The target is the MYND-type domain-containing protein from Pleurotus.

Target sequence: MIPAASPGQETSVRQECKKLSFQALQTAHSGNHCAAEQLYLRIVRTKTCVFGAQSVETAASHNALGELYVKMNRLAEAESEFMTAVGIRSRAGPDHVFDAAVSRENLAQVYEMTRRILAAKNMRLLGAPNKILCAYYYCPRAVLSIVQLSTCGQCKAVFYCSDACQLKDWKPRHKRFCKAM

Starting antibody Fv, with VH and VL each numbered sequentially from 1: VH: EVQLQESGPSLVKPSQTLSLTCSVTGDSLTNDYWSWIRKFPGNKLEYMGYIFDEEDIYYHPSLKSRISITRDTSKNQYYLQLNSVTTEDTATYYCASLTGDVWGAGTTVTVSS VL: DIVLTQSPATLSVTPGDSVSLSCRASQSIGFVLHWYQQKSHESPRLLIKYASMLDSGIPSRFSGSGSGTDFTLSINSVETEDFGMYFCQQSTTEVVTFGGGTKLEIK

The predicted pose of the binder on its target:
Amino acid sequence: MIPAASPGQETSVRQECKKLSFQALQTAHSGNHCAAEQLYLRIVRTKTCVFGAQSVETAASHNALGELYVKMNRLAEAESEFMTAVGIRSRAGPDHVFDAAVSRENLAQVYEMTRRILAAKNMRLLGAPNKILCAYYYCPRAVLSIVQLSTCGQCKAVFYCSDACQLKDWKPRHKRFCKAM
Amino acid sequence: EVQLQESGPSLVKPSQTLSLTCSVTGDSLTNDYWSWIRKFPGNKLEYMGYIFDEEDIYYHPSLKSRISITRDTSKNQYYLQLNSVTTEDTATYYCASLTGDVWGAGTTVTVSS
Amino acid sequence: DIVLTQSPATLSVTPGDSVSLSCRASQSIGFVLHWYQQKSHESPRLLIKYASMLDSGIPSRFSGSGSGTDFTLSINSVETEDFGMYFCQQSTTEVVTFGGGTKLEIK
């Protein structure tokens, strides 16, 4: 077991991991997904050692790695990473409610992509009554209550804050996975 | 705190309709999804379906021809109706939240002549 | 339908023992497996969701693991209030199914 880091070491590691995370994003955007994966795995290992495997710092890197795996179409690995992030963030208290909802929505979208529509609905509804996100990626600013949201009329499993967000999400993403229940 | 309570007849004759009520207290019915589950003699559980509103209802395919789940938001209640029952519908019936974190106490229904 | 097979059917233990209960799915369900406890004369109680997420208020002696087709519920140091039935449930597809249950009883 590795000893806990000092406060100065934690600050230095946060700065280094932030730099590596930016590098991983740039590497992924250039199309080098394998190199980006190795950077994120290094970040996760470093944060696990310094902050602990159950820390919110580590959860953020699990969530980012899950997003990379979605881009790589490695959905089993994405599910595993998002499950870890959801587990940590859901217990992290009120300052992390939005981030927990982000990981739940990410995982629910993996369930959509793998045709597990009821699992997707149930994952989103873990945030009921008032900690659910609009599914349109560029919309969320805060969690919403179930009464502020509408579902897709076909599958009833995806929540939107407005018709505009539903329309914006349809062709780029949801249309491919939507099935009537 | 949210509480659920099942009510209805304990005995129903074959070919009749089984009707149960779930009363929800401690929160508005409109704030969640609500389920019916039953447990047969011999400890076998079966998920029957759920309701959110009149446009968002799910029924287990094996029951779809006989089951109806409805609600009355003014009474904060939702209901199970199971038509054309047989002795094989004898079970303890539970209401529960969709995610399974809140359950009623259950009500035992016997289908017998 | 996805069949969940629980084993053993009955597990007899002394309080203080640590135990593992098995649930196997007939096809891969990823992590979409939930564990319930039901004691005599009580309603089911959610313990674990999505294979490993402990539900709020559940003691830390309970844990879940597994993915794909093989899942385990573990109880570290069984207490007298833990005796009863344990069920796994999957909700991967539109058809929700339960396992047949494992009875945990005092030796």

Nobody has made or tested any binder described here; the structures and the binding effects are all computed predictions.

Round 1 makes three substitutions: VH Y33N in CDR-H1, VL Y50W in CDR-L2 and VL T92M in CDR-L3. In the starting design, VH Y33 packs against target K121, L125 and I146. VL Y50 lies over M83, Y111, M123 and L126, and its side chain hydrogen-bonds to the backbone of A119 and M123. VL T92 rests on R116. Predicted affinity stays level, so the starting design remains the parent. VH N33 makes only weak contacts, while VL W50 keeps much of the old surface, adds N122 and hydrogen-bonds to Y111. VL M92 still packs on R116. A likely reading is that the broad aromatic ring of W50 offsets some of what the small, polar N33 gives up, but the three changes cannot be separated.

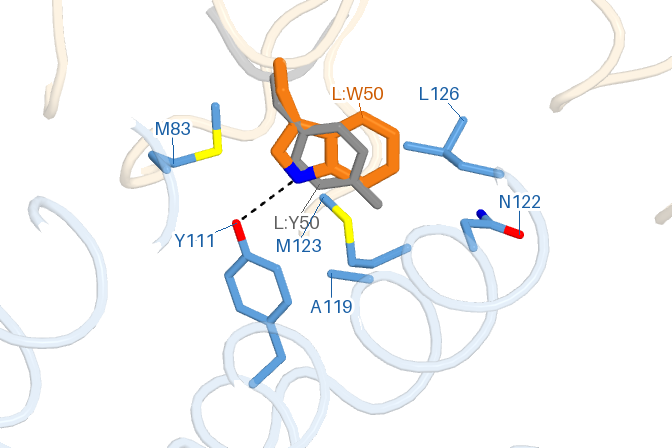
VL Y50W with target residues M83, Y111, A119, N122, M123 and L126; the old side chain is gray, the new one orange and the target blue. These views use one predicted model apiece and draw its polar contacts as dashes; the description keeps to bonds found in a majority of the models.

Round 2 tests VL F31D alone, in CDR-L1. F31 packs on target E79, S80 and M83, and its backbone hydrogen-bonds to E79. The predicted effect is neutral, and F31 stays in the parent. D31 keeps the backbone bond and gains a hydrogen bond to Y111, but it loses the packing on S80 and M83 and brings a negative charge close to the negative E79. The new polar contact probably pays for the lost packing and the charge repulsion.

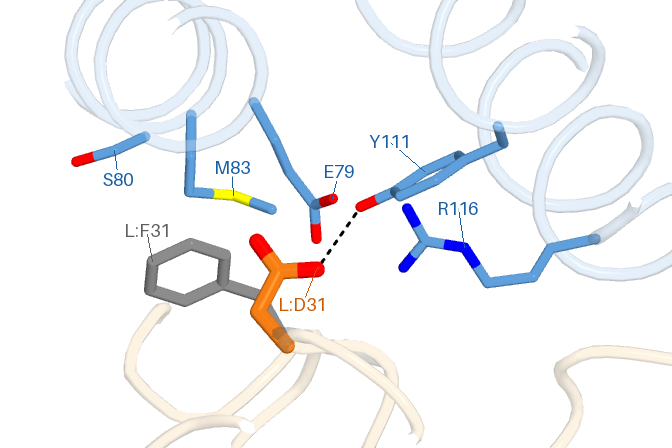
VL F31D with target residues E79, S80, M83, Y111 and R116.

Round 3 combines VH Y33E, VH Y50Q and VL F31R. VH Y33 and VL F31 have the contacts already described; VH Y50, in CDR-H2, hydrogen-bonds to target K121. This triple variant ranks far lower than the parent and is dropped. The model no longer settles on a trustworthy placement of the binder, so there are no new contacts to read. Charge alone is a poor explanation, since E33 would sit near a lysine and R31 near a glutamate. Removing three aromatic rings at once is a more plausible cause, though no single substitution can be blamed.

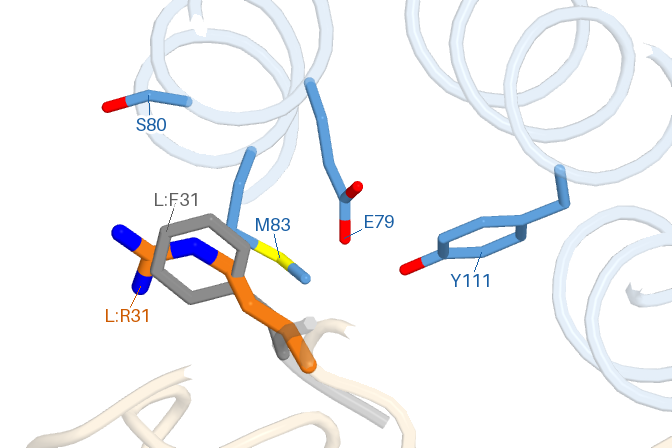
VL F31R with target residues E79, S80, M83 and Y111.

Round 4 pairs VH T30S in CDR-H1 with VL F31Y. T30 makes only slight contact with target I146 and V147, and F31 packs as before. Predicted binding is essentially unchanged, and the parent stands. S30 repeats the slight contacts of T30. Y31 still covers E79, S80 and M83, although the backbone hydrogen bond to E79 is gone, as is the packing of VH T99 on L125. Both exchanges are conservative, which probably explains the flat result: tyrosine keeps the ring of phenylalanine, and serine keeps the hydroxyl of threonine.

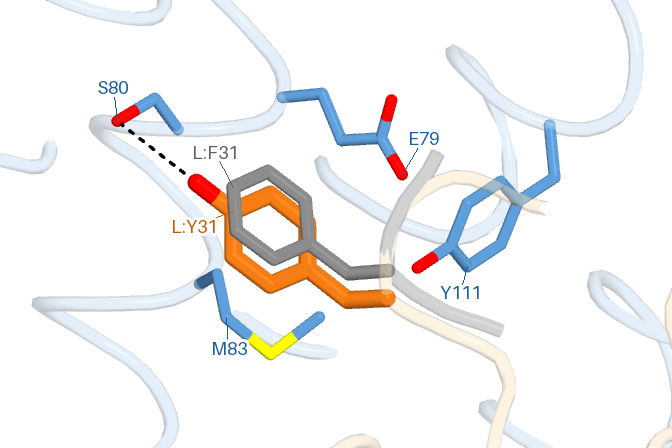
VL F31Y with target residues E79, S80, M83 and Y111.

Round 5 joins VH N31S in CDR-H1 to VH Y50V in CDR-H2. N31 grazes target P129, I146 and V147, while Y50 holds its hydrogen bond to K121. The pair is predicted to impair binding severely, and the parent is kept. Again the model gives no reliable placement. Valine has neither a ring nor a polar group to offer K121, so Y50V is the likelier culprit, but N31S is not tested separately.

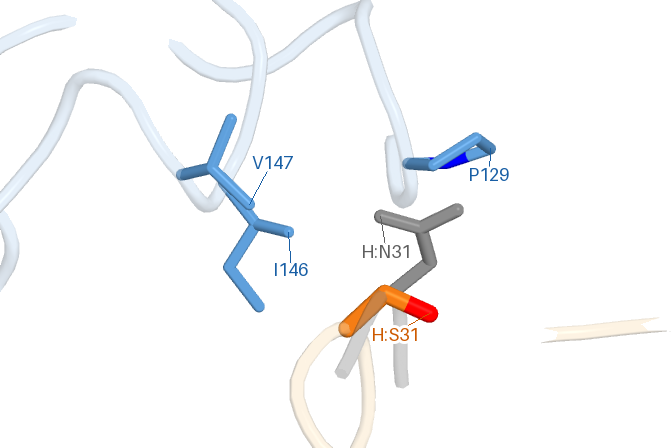
VH N31S with target residues P129, I146 and V147.

Round 6 changes one residue, VL T92D in CDR-L3. T92 packs on target R116 without any charged interaction. Here the predicted effect is positive, and D92 enters the parent. It still packs on R116 and now forms a salt bridge with it. Two backbone hydrogen bonds disappear elsewhere, from VL F31 to E79 and between VL S91 and A119. Because the substitution stands alone, the gain belongs to it, and the pairing of opposite charges is the natural explanation.

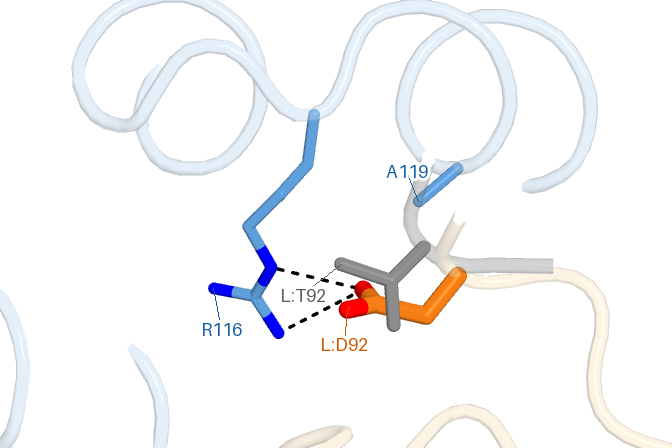
VL T92D with target residues R116 and A119.

Round 7 brings together VH D56Y in CDR-H2 and VL F31W in CDR-L1. D56 makes a salt bridge with target K121 and packs on K156; F31 packs on E79, S80 and M83. Predicted affinity falls sharply, so both residues revert to the parent's. With no dependable pose, the new contacts are unknown. Tyrosine cannot replace the negative charge of D56 beside two lysines, which may account for much of the loss, yet a share due to the bulkier W31 cannot be excluded.

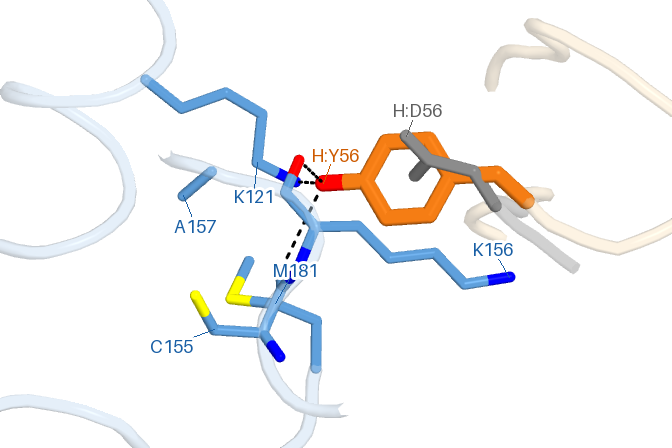
VH D56Y with target residues including K121, K156 and M181.

Round 8 substitutes VL T93R in CDR-L3, a position that only brushes target L118. The variant ranks level with the parent, which is retained. R93 brushes L118 just as lightly, and the one new contact is distant, VH N31 packing on P129. The arginine probably finds no partner, so its added charge and length count for little.

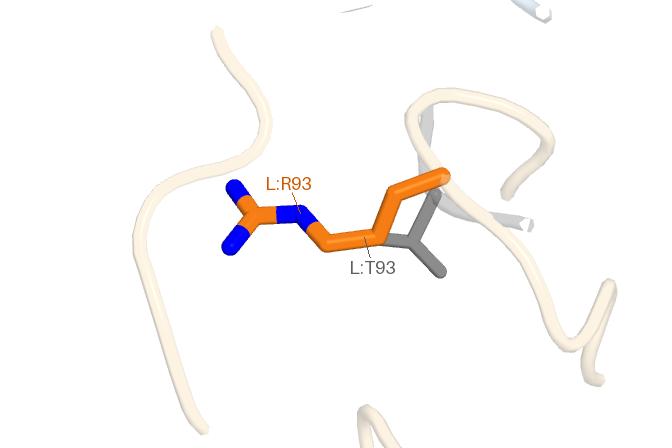
VL T93R, with no target residue close enough to be drawn.

Round 9 takes three VL substitutions together: F31Y, D92E and E94K. F31 packs on target E79, S80 and M83, D92 holds R116 by a salt bridge, and E94, also in CDR-L3, lightly touches L118. Predicted binding is far weaker, and the parent survives intact. Yet the contacts look respectable: Y31 adds a hydrogen bond to S80, E92 preserves the salt bridge with R116, and K94 packs on M181. They do not explain the drop, and the round does not show which substitution causes it.

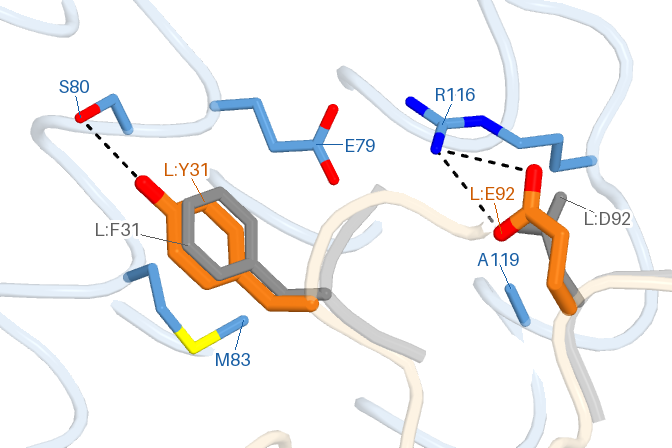
VL F31Y and D92E with target residues E79, S80, M83, R116 and A119.

Round 10 moves to CDR-H3 with VH L98M and VH T99V. In the parent, L98 makes slight contact with target N122 and L125, and T99 with L125 and L126. The double variant ranks higher, and M98 and V99 are carried forward. M98 touches the same two residues as lightly as before, while V99 packs on A128; VL M53 also comes to pack on L126. Valine is less polar than threonine and so better suited to a greasy neighbor such as A128, a possible source of the gain, although the two substitutions arrive together.

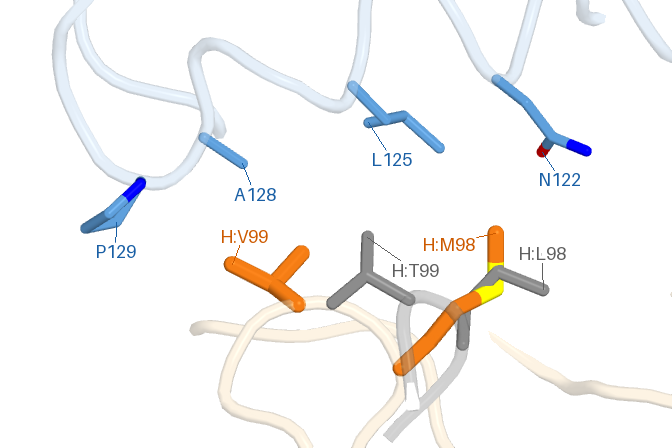
VH T99V and L98M with target residues N122, L125, A128 and P129, the old binder laid onto the new pose.

Round 11 combines VH D32H in CDR-H1, VH F52Y in CDR-H2 and VL T93R. D32 has no steady contact with the target, F52 packs on I146, and T93 only brushes L118. Predicted affinity rises, and all three join the parent. H32 packs on P129, as does its neighbor N31, while Y52 keeps the contact with I146 and R93 still does little. VH D56 regains its packing on K156 and M98 packs on L125, though V99 loses A128. The ring of H32 lying against a proline is a plausible contributor. R93 made no difference alone in round 8, but its effect in this combination is not isolated.

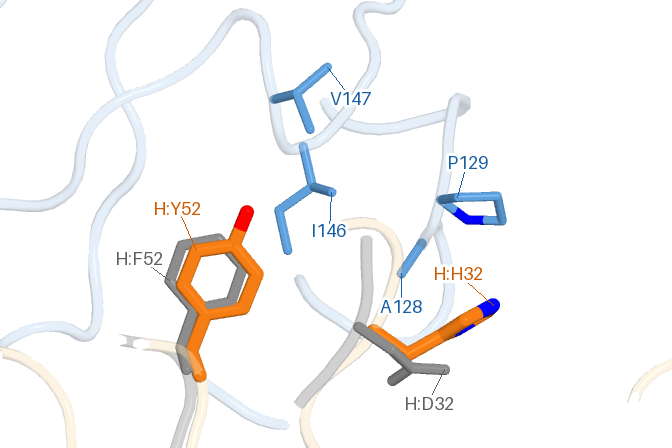
VH F52Y and D32H with target residues A128, P129, I146 and V147.

Round 12 tries VL I29Y alone, in CDR-L1, where I29 barely reaches target R116. The predicted effect is negative, and I29 stays. Y29 has no steady contact of its own. VH Y50, VH V99 and VL V32 pick up packing on L118, L125 and A119, but VH H32 lets go of P129 and VL F31 lets go of E79 and S80. Tyrosine is larger and more polar than isoleucine, so it may disturb the loop that presents F31.

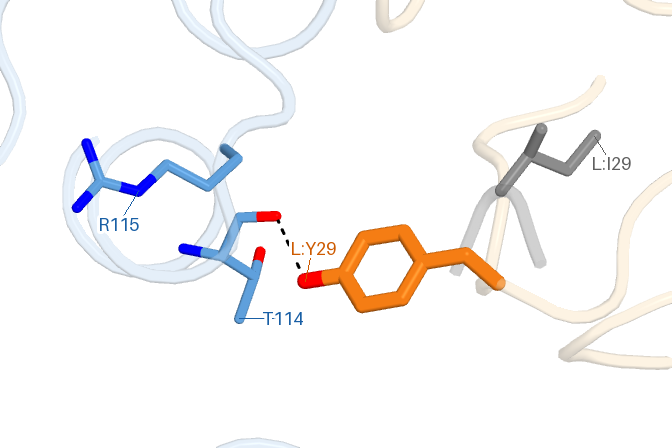
VL I29Y with target residues T114 and R115, the old binder laid onto the new pose.

Round 13 pairs VL Y50F in CDR-L2 with VL E94Q in CDR-L3. Y50 packs on target M83, M123 and L126, and its side chain hydrogen-bonds to the backbone of M123; E94 makes slight contact with L118 and M181. This pair is predicted to improve binding and becomes part of the parent. F50 gives up the hydrogen bond but keeps its packing and adds N122, and Q94 now packs on L118. VH Y33 gains a hydrogen bond to K121, and VH M98 packs there too. Both new side chains are less polar or less charged, which probably suits the oily surface around M83 and L118; their shares remain unseparated.

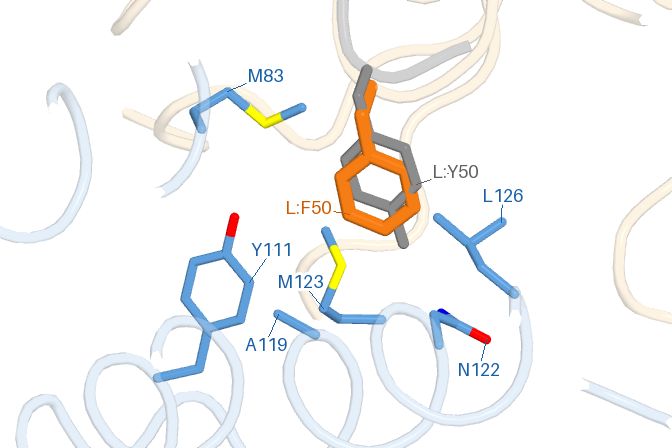
VL Y50F with target residues M83, Y111, A119, N122, M123 and L126.

Round 14 substitutes VH Y50L, VH M98Y and VL Q94I. VH Y50 packs on target K121, M98 on K121 and L125, and Q94 on L118. The trio ranks lower, and the parent holds. L50 has no steady contact. Y98 hydrogen-bonds to N122 and packs on N122 and L125 but leaves K121, and I94 shifts from L118 to M181. Less contact with K121, including the lost hydrogen bond from VH Y33, is the likely weakness, with no single substitution to blame.

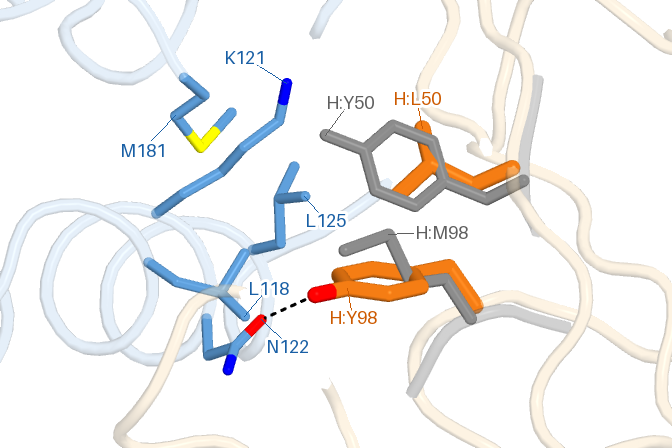
VH M98Y and Y50L with target residues L118, K121, N122, L125 and M181.

Round 15 joins VH N31L to VL D92A. N31 packs on target P129; D92 packs on R116, forms its salt bridge and shares a backbone hydrogen bond with A119. Predicted binding is weaker, and neither change is kept. L31 still packs on P129, whereas A92 only skims R116, L118 and A119. Alanine has no charge to offer R116, so D92A probably carries much of the cost, though N31L may contribute.

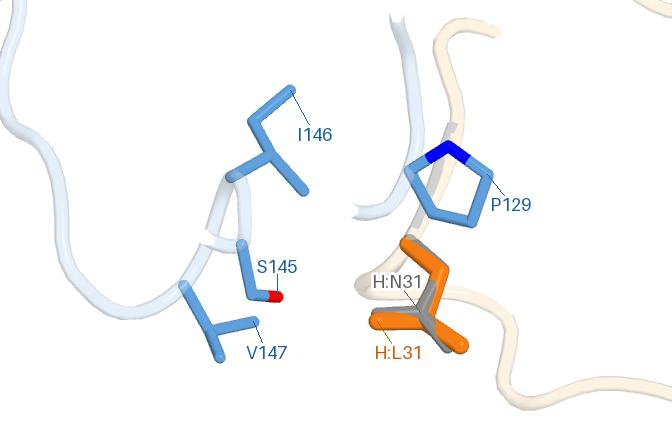
VH N31L with target residues P129, S145, I146 and V147.

Round 16 tests VL M53F alone in CDR-L2. M53 packs on target M83, V86, G87 and L126. The prediction shows no real difference, so M53 remains. F53 still covers M83, V86 and G87 but loses L126. One large nonpolar side chain replaces another, which probably explains the even result.

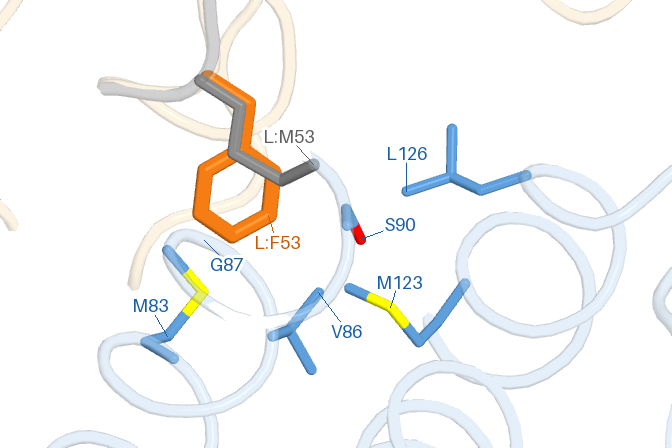
VL M53F with target residues M83, V86, G87, S90, M123 and L126.

Round 17 pairs VH T30S with VH Y52H. T30 grazes target I146 and V147, and Y52 packs on I146. Predicted affinity holds steady, leaving the parent as it was. S30 makes the same slight contacts and H52 still packs on I146, although VH Y33 loses its hydrogen bond to K121. Histidine also offers a flat ring to I146, which may be why the exchange is tolerated.

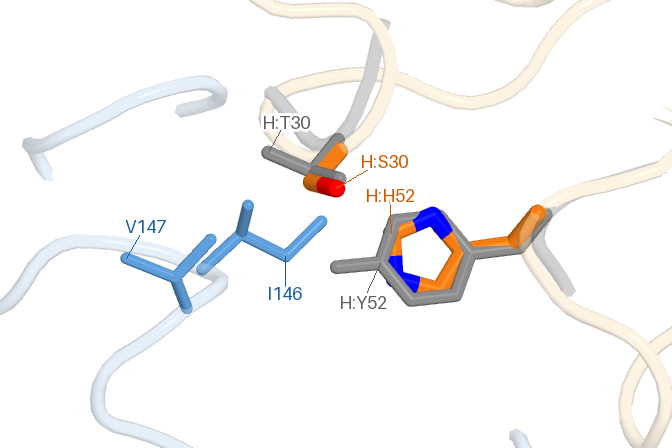
VH Y52H and T30S with target residues I146 and V147.

The best design overall is therefore the parent set in round 13. It carries D32H, F52Y, L98M and T99V in VH, and Y50F, T92D, T93R and E94Q in VL, and its predicted binding is far stronger than that of the starting design.

Best design, VH and VL: VH: EVQLQESGPSLVKPSQTLSLTCSVTGDSLTNHYWSWIRKFPGNKLEYMGYIYDEEDIYYHPSLKSRISITRDTSKNQYYLQLNSVTTEDTATYYCASMVGDVWGAGTTVTVSS VL: DIVLTQSPATLSVTPGDSVSLSCRASQSIGFVLHWYQQKSHESPRLLIKFASMLDSGIPSRFSGSGSGTDFTLSINSVETEDFGMYFCQQSDRQVVTFGGGTKLEIK

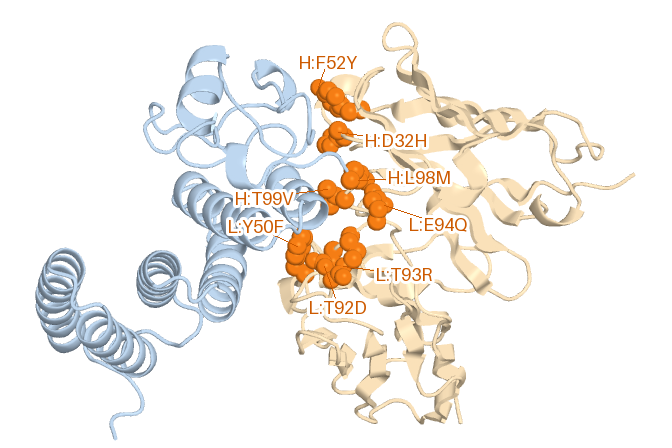
The whole final complex, with the target pale blue, the binder pale orange and the side chains that differ from the start shown as orange spheres.

What does this target want from a binder? The clearest preference is for an acid opposite R116. Aspartate at VL 92 helps on its own, and the variant with alanine there ranks lower. Glutamate appears only in a failed combination, despite keeping the salt bridge, so aspartate is the safer choice.

Around M83, M123 and L126, the predictions favor large nonpolar side chains from VL. Phenylalanine at 50 belongs to an improved pair, tryptophan there is tolerated in combination, and position 53 accepts methionine or phenylalanine. VL 31 is well served by phenylalanine or tyrosine over E79, S80 and M83. Aspartate is tolerated there, while arginine and tryptophan occur only in combinations that fail badly.

K121 and K156 favor VH D56, whose one replacement, tyrosine, appears in a failed pair. VH Y50 is also best kept: glutamine, valine and leucine all appear in lower-ranking combinations, though never alone. Tyrosine at VH 33 contacts K121, L125 and I146; asparagine is tolerated in company, and glutamate appears only in a failure.

Near I146, VH 52 takes an aromatic ring, whether phenylalanine, tyrosine or histidine. Histidine at VH 32, against P129, and methionine and valine at VH 98 and 99, near L125, come from improved combinations, so their separate worth is uncertain. At the edge by L118, glutamine at VL 94 belongs to a better pair, while lysine and isoleucine appear in worse ones.

The predictions advise against tyrosine at VL 29, which lowers the ranking by itself. They also give little reason to spend effort on VH 30, where serine matches threonine, or on VL 93, where arginine alone changes nothing.